The target is the small subunit of assimilatory nitrite reductase [NAD(P)H] from Bacillales: MSKVDQLKRVEVAALQDLSVGIGKRVNVSGEEIALFKQKGGTVSAIQNSCPHKGGPLSEGIVSGEHVFCPLHDWKINMKDGQVQAPDVGCVKKYEVEIVGEKVYIFVD

The starting design is a 67-residue minibinder: SHEITFPWKGPFTPEIIEIALENKKDYAEDQGYDPDNVELVEETDHELLFVLRDGGDIVVRFIINRQ

Predicted complex (target, then binder):
């Protein structure tokens, strides 16, 4: 995945449309992505599909840096996409940029 | 008031209920409300209902439905 030459920067949300604690589903070029706003205004973006059974992470319960998948409560770190022990796996993480109250992600 | 519904498939363990309450308190605080005005008002095998009150009025109902 080339960050410099090959990624598209796509506006996906206004920052004001994100609520701390509630994920937002967006679809970009056929990829479903879950956005999460944290206190302080930072935003994380991960694939909106739990690696276990495809649970929509945007509908999960957010606690700290983690989201709990609504299907079987797998715990995923929202910043790096890593599934937490005792479970295993990961989801794709997307780079995020916030400019002038707009949220952009970088996709292939 | 408005209503936000969340599906859930696992059991409502004490840990999940506590995390859900903390999550709704964080939402309330982010929206400019007192997080202590969020409370769990119904707990059944199929539903958790939290309410956020402002001055006695319910302004948000958070429903977690177990599938």
């Amino acid at each position: 995945m080339s960050k410099v030459d090959q990624l598209k920067r796509v506006e996906v949300a206004a920052l004001q449309d994100l609520s701390v604690g509630i994920g937002k589903r967006v679809n970009v070029s056929g990829e479903e992505i879950a956005l999460f706003k944290q206190k302080g205004g930072t935003v994380s973006a991960i694939q909106n599909s739990c690696p276990h059974k495809g649970g929509p992470l945007s509908e999960g319960i957010v606690s700290g840096e983690h989201v709990f998948c609504p299907l079987h409560d797998w715990k995923i770190n929202m910043k790096d996409g890593q599934v937490q022990a005792p479970d295993v796996g990961c989801v794709k993480k997307y780079e995020v940029e916030i400019v002038g109250e707009k949220v952009y992600i970088f996709v292939d | 008031s408005h209503e936000i519904t969340f599906p859930w498939k696992g059991p409502f363990t004490p840990e999940i209920i506590e995390i859900a309450l903390e999550n709704k308190k964080d939402y309330a605080e982010d929206q400019g409300y007192d997080p202590d005005n969020v409370e769990l008002v119904e707990e059944t095998d199929h539903e958790l209902l939290f309410v956020l009150r402002d001055g006695g009025d319910i302004v948000v109902r958070f429903i977690i439905n177990r599938q």

The site on the target includes a loop from Ser19 to Ile22, Lys37 and Lys39, and the stretches from Glu59 to Ser63 and Phe68 to Asp73. The binder meets it mainly with its first strand, the following loop and its helix. All structures and binding outcomes here are computed predictions, not measurements. Each design mutates the best binder so far, called the reference.

Let's talk about isoleucine 19 to leucine, tyrosine 27 to phenylalanine and aspartate 30 to valine, all in the helix. Ile19 touches target Ile61, Ser63 and Phe68, Tyr27 touches target Ser19 and Ile22, and Asp30 hydrogen-bonds to the backbone of target Val20. The set badly hurts predicted binding. No reliable pose emerges, though removing two polar groups beside the target loop may contribute.

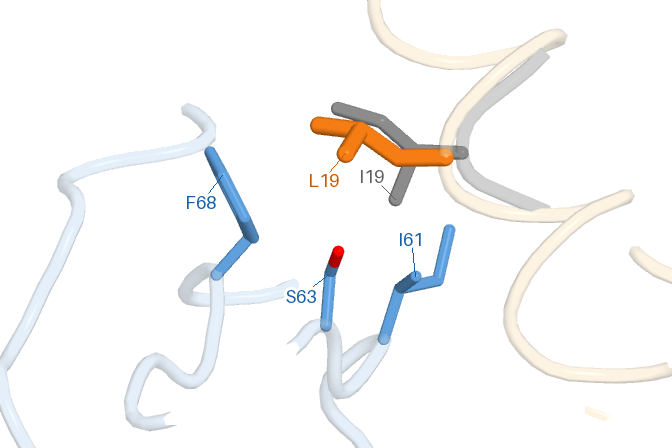
Isoleucine 19 to leucine, with the old side chain gray, the new one orange, and target Ile61, Ser63 and Phe68 blue. Only one of the repeated predictions is pictured each time, with dashes for its possible hydrogen bonds; the discussion ignores those that don't recur across predictions.

Next come isoleucine 19 to phenylalanine, asparagine 23 to tryptophan and aspartate 30 to tryptophan. Asn23, between the other two, hydrogen-bonds to the backbone of target Gly21 and Val62. Binding is expected to fall sharply. The binder cannot be placed with confidence, perhaps because three large rings crowd this helix face.

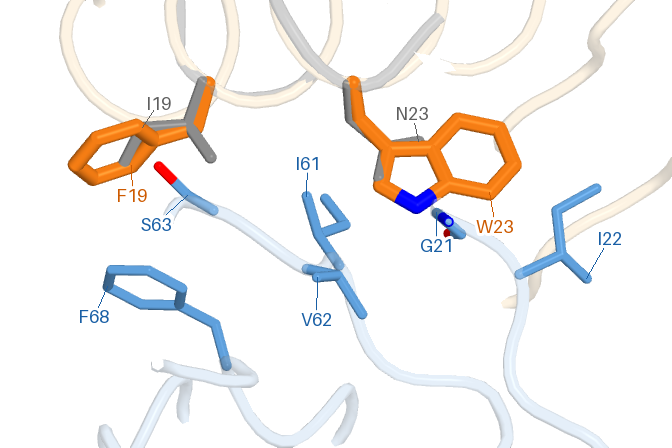
Asparagine 23 to tryptophan and isoleucine 19 to phenylalanine, overlaid on the earlier pose near target Gly21, Ile61, Val62 and Phe68.

Leucine 21 to methionine and glutamate 47 to lysine alter helix and third-strand residues with no steady target contact. The pair is expected to raise affinity and becomes the reference. Neither new residue engages the target, so contacts do not explain the gain.

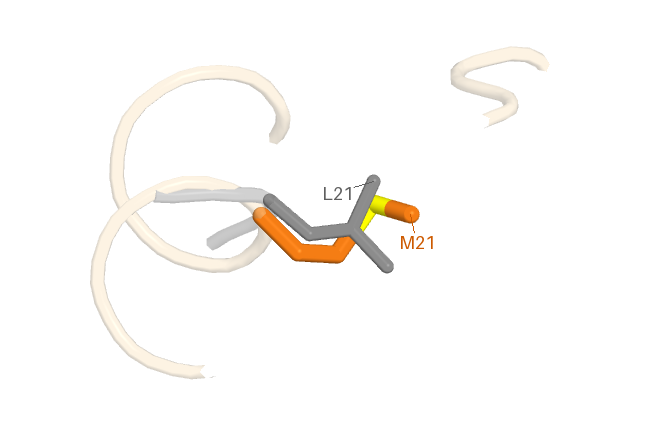
Leucine 21 to methionine, with no target residue close enough to draw.

Lysine 24 to phenylalanine changes another helix residue outside the interface. With it, the modelled complex seems much more tightly bound, and the mutation is kept. Phe24 has no steady partner either, but binder Asp30 gains a salt bridge to target Lys37, and binder Pro7 and Asn23 gain packing against target Pro70 and Val62, respectively. Some contacts disappear, including binder Gly10's backbone hydrogen bonds. The benefit is probably indirect, perhaps a shift in how the helix sits.

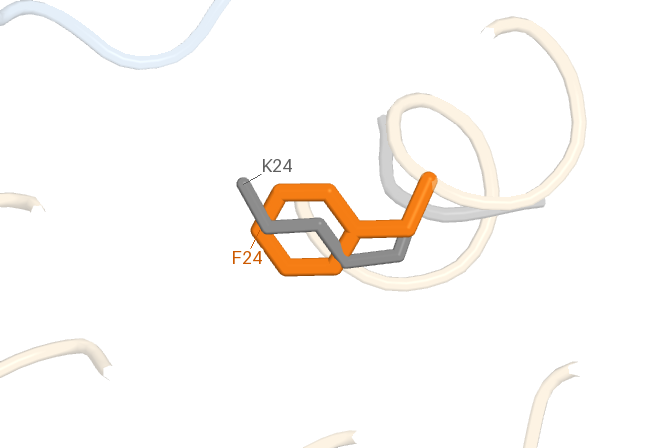
Lysine 24 to phenylalanine, with no target residue nearby.

Consider phenylalanine 6 to histidine and lysine 9 to tyrosine. Phe6, in the first strand, rests on target Ile22; Lys9, in the loop, touches target Leu71 and shares a backbone hydrogen bond with target Pro70. Predicted binding hardly changes, and the reference stays. His6 trades its packing for a hydrogen bond to target Glu59's backbone, while Tyr9 adds packing against target Pro70. Gains and losses may cancel.

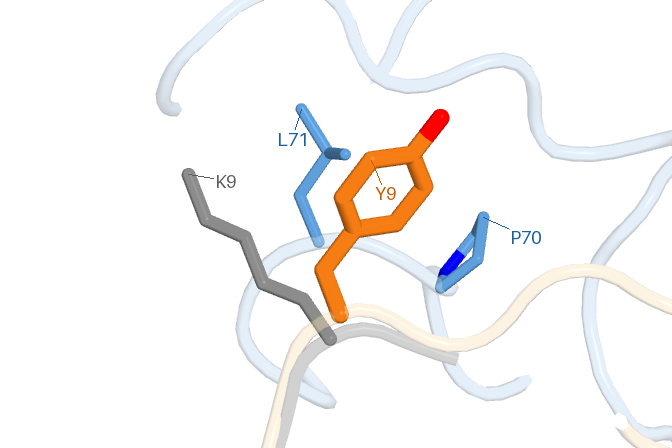
Lysine 9 to tyrosine beside target Pro70 and Leu71.

Another design combines glycine 10 to tryptophan, isoleucine 19 to tyrosine and alanine 20 to phenylalanine. Gly10 grazes target Leu71, Ile19 lies against target Phe68, and Ala20 grazes target Ile61. Binding is expected to drop far below the reference. Yet Trp10 reaches target His72 and Asp73, Tyr19 adds target Ser63, and Phe20 presses on target Ile61. Extra contact need not mean better fit, and the added bulk may strain the interface.

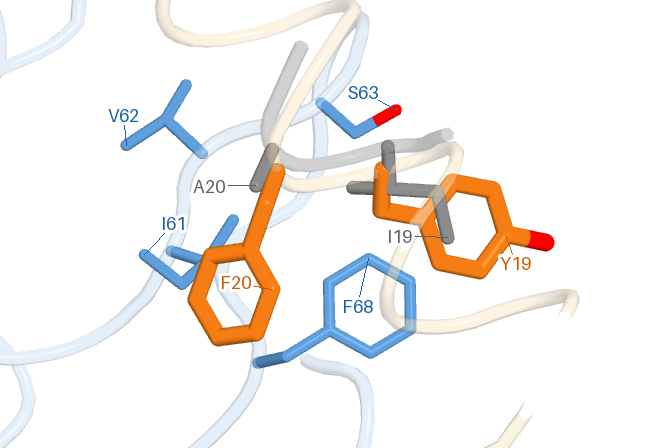
Isoleucine 19 to tyrosine and alanine 20 to phenylalanine near target Ile61, Ser63 and Phe68.

Asparagine 37 to aspartate, at a loop position without a steady target partner, is expected to leave affinity intact and is not kept. Binder Asp37 also finds no partner, so its charge probably matters little.

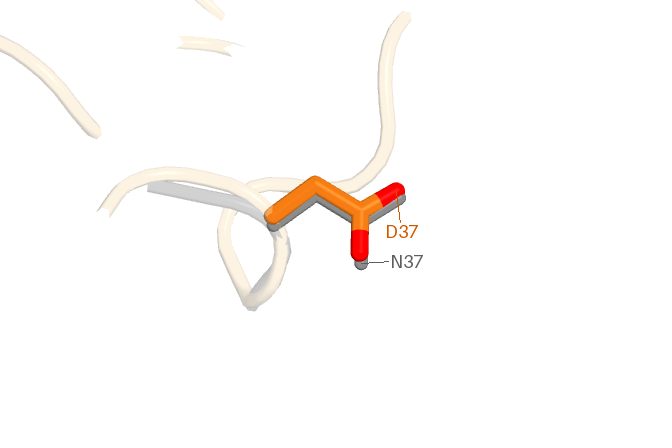
Asparagine 37 to aspartate, with no target residue in range.

Now take asparagine 23 to aspartate, aspartate 30 to leucine and isoleucine 64 to arginine. Asn23 hydrogen-bonds to target Gly21, Asp30 holds target Val20 and Lys37, and Ile64, in the fourth strand, brushes target Ile61. The modelled complex seems far more loosely bound, with no dependable pose. Aspartate lacks asparagine's hydrogen-bond donor and leucine cannot form a salt bridge, so either change could be responsible.

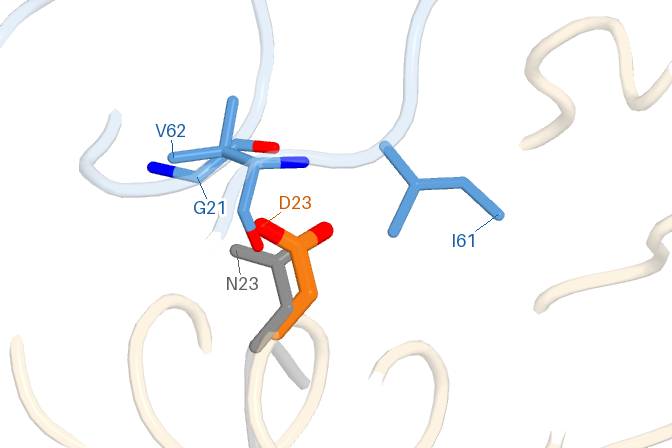
Asparagine 23 to aspartate, overlaid on the earlier pose beside target Gly21, Ile61 and Val62.

Let's turn to lysine 9 to tyrosine, asparagine 23 to threonine and aspartate 57 to asparagine. Lys9 meets target Pro70 and Leu71, Asn23 meets target Gly21 and Val62, and Asp57, in the fourth strand, has no steady contact. The combination hurts predicted binding. Tyr9 again adds packing, while Thr23 hydrogen-bonds to target Val62 instead of Gly21. That switch is a plausible cause, though it is not isolated.

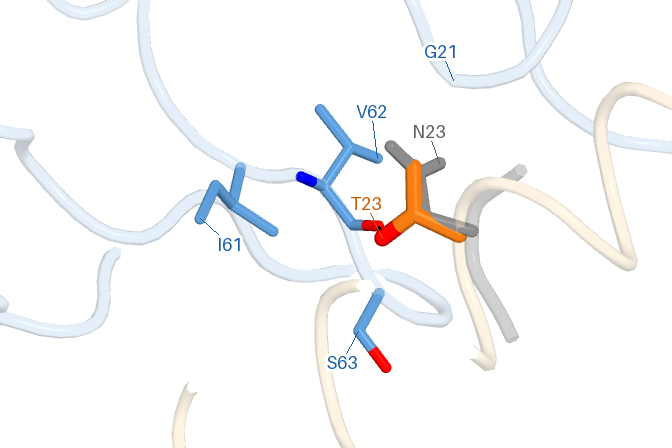
Asparagine 23 to threonine among target Gly21, Ile61, Val62 and Ser63.

Tryptophan 8 to tyrosine changes a first-strand residue lying across target Ile61, Phe68, Pro70 and Asp73. Binding is expected to decrease greatly. Tyr8 retains only target Asp73, and its new hydrogen bond there apparently cannot replace the larger ring's hydrophobic coverage.

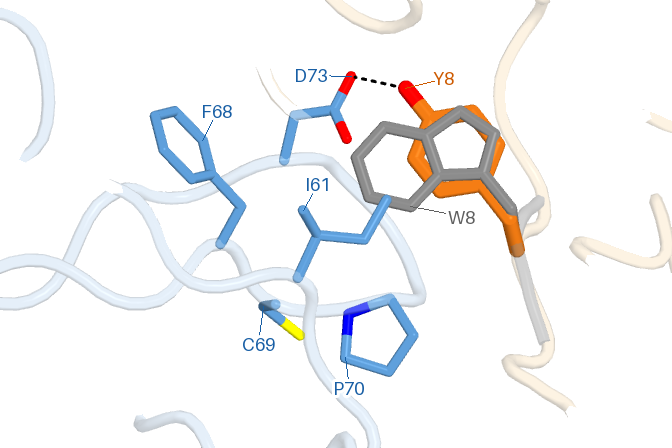
Tryptophan 8 to tyrosine near target Ile61, Phe68, Pro70 and Asp73.

Lysine 9 to tyrosine returns with histidine 46 to asparagine, in a loop, and aspartate 57 to glutamate. Only Lys9 steadily touches the target, at Pro70 and Leu71. The trio is expected to raise affinity and is carried forward. Tyr9 keeps the backbone hydrogen bond and packs against both residues, while binder Ala20 settles onto target Ile61. Aromatic rings suit proline, but earlier designs containing Tyr9 did not improve, so the credit belongs to the set.

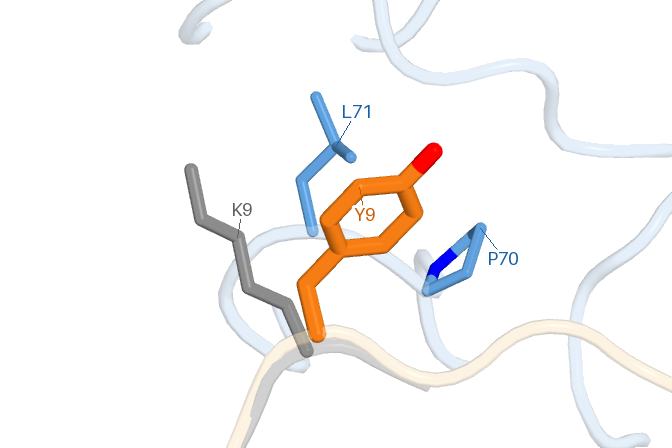
Lysine 9 to tyrosine next to target Pro70 and Leu71.

Proline 7 to lysine and isoleucine 19 to glutamate replace residues touching target Glu59 and Phe68, respectively. The modelled complex seems about as tightly bound, and the reference stands. Lys7 only skims target Pro70, while Glu19 keeps target Phe68 and hydrogen-bonds to target Ser63, suggesting that position 19 can accept a polar group.

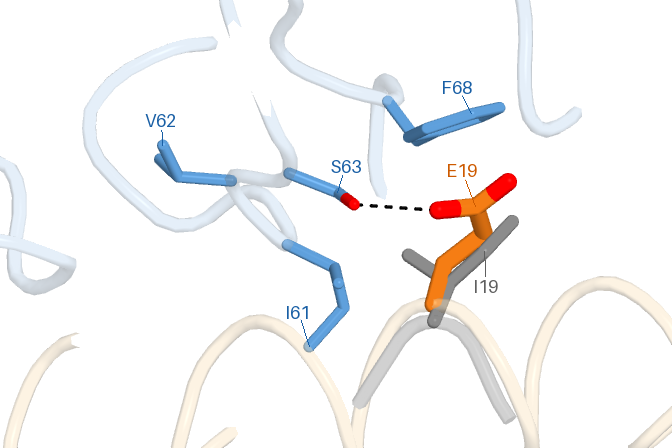
Isoleucine 19 to glutamate near target Ile61, Ser63 and Phe68.

Consider tryptophan 8 to valine, glutamate 22 to arginine and aspartate 26 to glutamate. Trp8 now covers target Ile61, Cys69, Pro70 and Asp73; on the helix, Glu22 grazes target Ser63 and Asp26 forms a salt bridge with target Lys39. These mutations hurt predicted binding. Arg22 hydrogen-bonds to target Ser63, but Val8 scarcely reaches the target and Glu26 loses the bridge. Both losses may contribute.

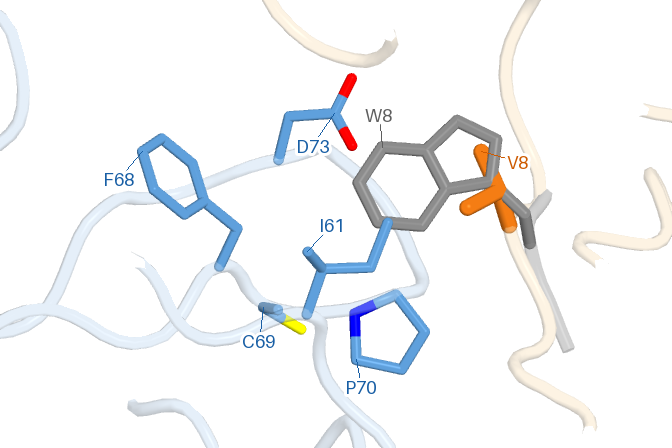
Tryptophan 8 to valine near target Ile61, Cys69, Pro70 and Asp73.

Asparagine 23 to tyrosine changes the residue nestled against target Gly21 and Val62. Binding is expected to fall steeply. No trustworthy pose results; a large ring probably cannot fit where the small amide meets the target's backbone.

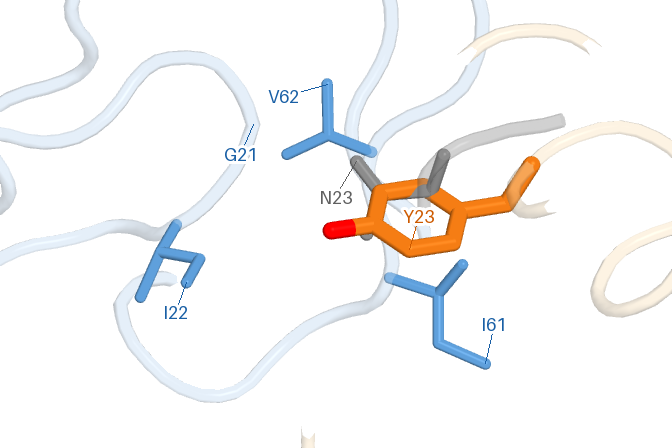
Asparagine 23 to tyrosine beside target Gly21, Ile22, Ile61 and Val62.

Aspartate 26 to tryptophan and tyrosine 27 to leucine replace the partner of target Lys39 and the ring against target Ser19 and Ile22. The pair is expected to lower affinity greatly. Trp26 touches target Lys39 without a salt bridge, Leu27 keeps only target Ile22, and binder Asp30 loses its polar links. This part of the helix seems to lose its grip.

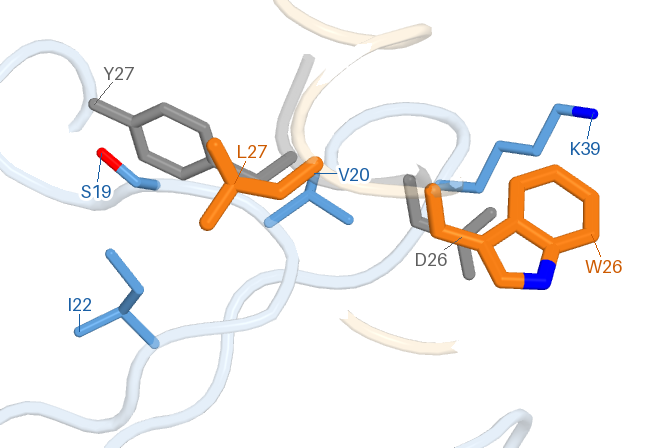
Aspartate 26 to tryptophan and tyrosine 27 to leucine near target Ser19, Val20, Ile22 and Lys39.

Tryptophan 8 to lysine and alanine 20 to tyrosine change two residues that share target Ile61. The modelled complex seems much more loosely bound. Tyr20 keeps that contact, but Lys8 exchanges all of tryptophan's packing for a salt bridge to target Asp73, probably a poor trade.

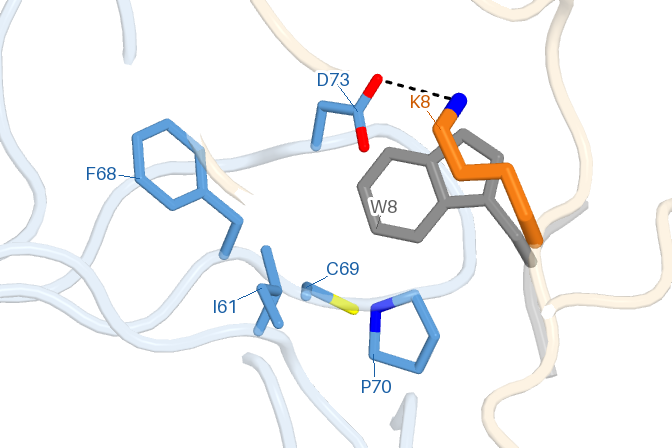
Tryptophan 8 to lysine near target Ile61, Cys69, Pro70 and Asp73.

Let's look at tryptophan 8 to arginine, alone on that same patch from target Ile61 to Asp73. It hurts predicted binding. Arg8 forms only a salt bridge with target Asp73, again suggesting that charge pairing cannot replace the broad ring.

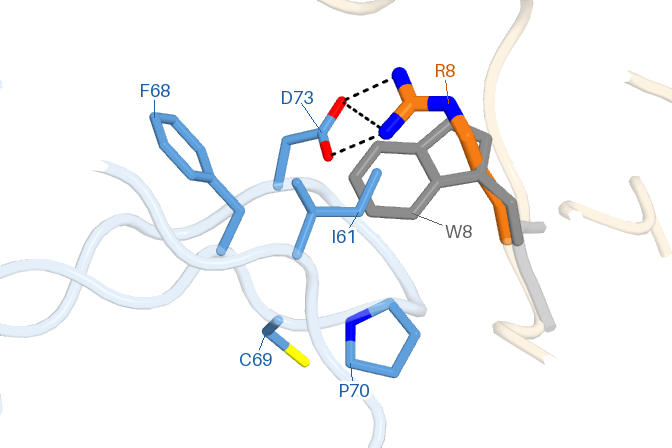
Tryptophan 8 to arginine near target Ile61, Cys69, Pro70 and Asp73.

Isoleucine 4 to alanine changes a first-strand residue resting on target Ile22. Binding is expected to stay about level, and the reference is unchanged. Ala4 hardly reaches its partner, so this packing appears dispensable.

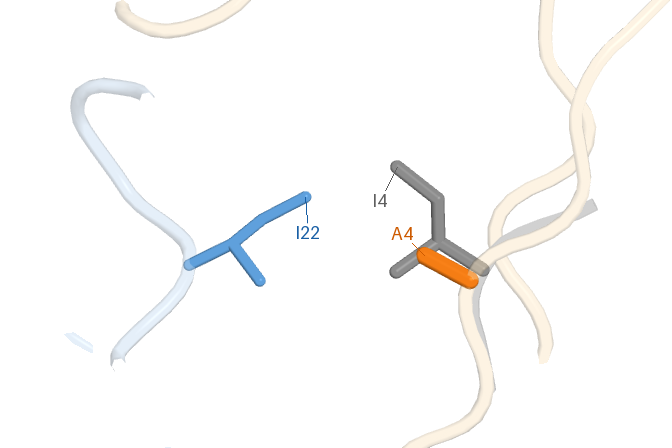
Isoleucine 4 to alanine beside target Ile22.

Phenylalanine 6 to tyrosine and tryptophan 8 to phenylalanine alter the rings on target Ile22 and the patch around target Pro70. Together they are expected to lower affinity sharply. Tyr6 swaps its packing for a hydrogen bond to target Gly21's backbone, and Phe8 touches only target Asp73. Lost coverage at position 8 is the likely cause, consistent with its other substitutions.

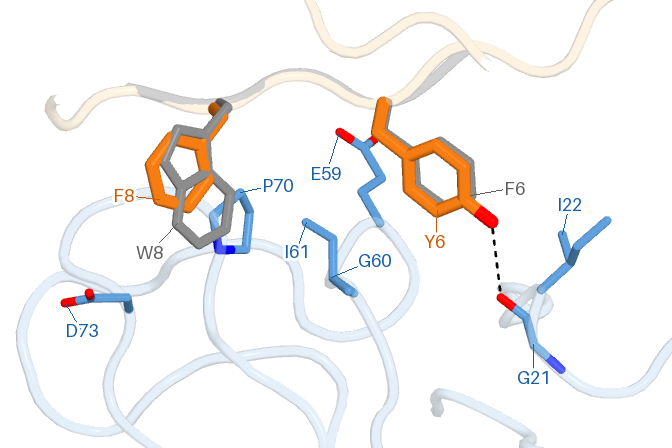
Tryptophan 8 to phenylalanine and phenylalanine 6 to tyrosine near target Gly21, Ile22, Ile61, Pro70 and Asp73.

The best design carries Tyr9, Met21, Phe24, Asn46, Lys47 and Glu57. Its interface is confidently modelled, and it is predicted to bind far better than the start.

Its sequence is: SHEITFPWYGPFTPEIIEIAMENFKDYAEDQGYDPDNVELVEETDNKLLFVLRDGGEIVVRFIINRQ

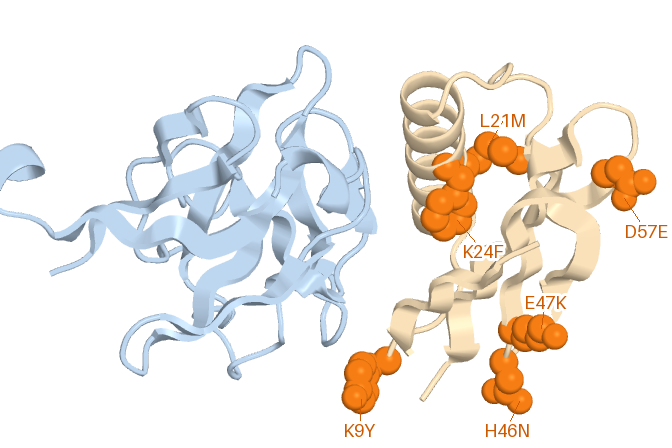
The final complex, with the target pale blue, the binder pale orange and the side chains that differ from the start as orange spheres.

Against this target, the predictions most clearly favor two binder residues: tryptophan at position 8, spanning target Ile61, Cys69, Pro70 and Asp73, and asparagine at 23, fitting a small amide against target Gly21 and Val62. Combined mutations also support aspartates at 26 and 30, facing target Lys39 and Lys37, and tyrosine at 27, against target Ser19 and Ile22. Position 9 supplies a backbone hydrogen bond to target Pro70 and accommodates an aromatic ring, while positions 4, 7 and 19 appear to allow some variation.

The predictions disfavor crowding the helix face with large rings, removing its salt bridges, or trading tryptophan's packing for a polar bond. They also reward some changes outside the contact surface, above all phenylalanine at binder position 24.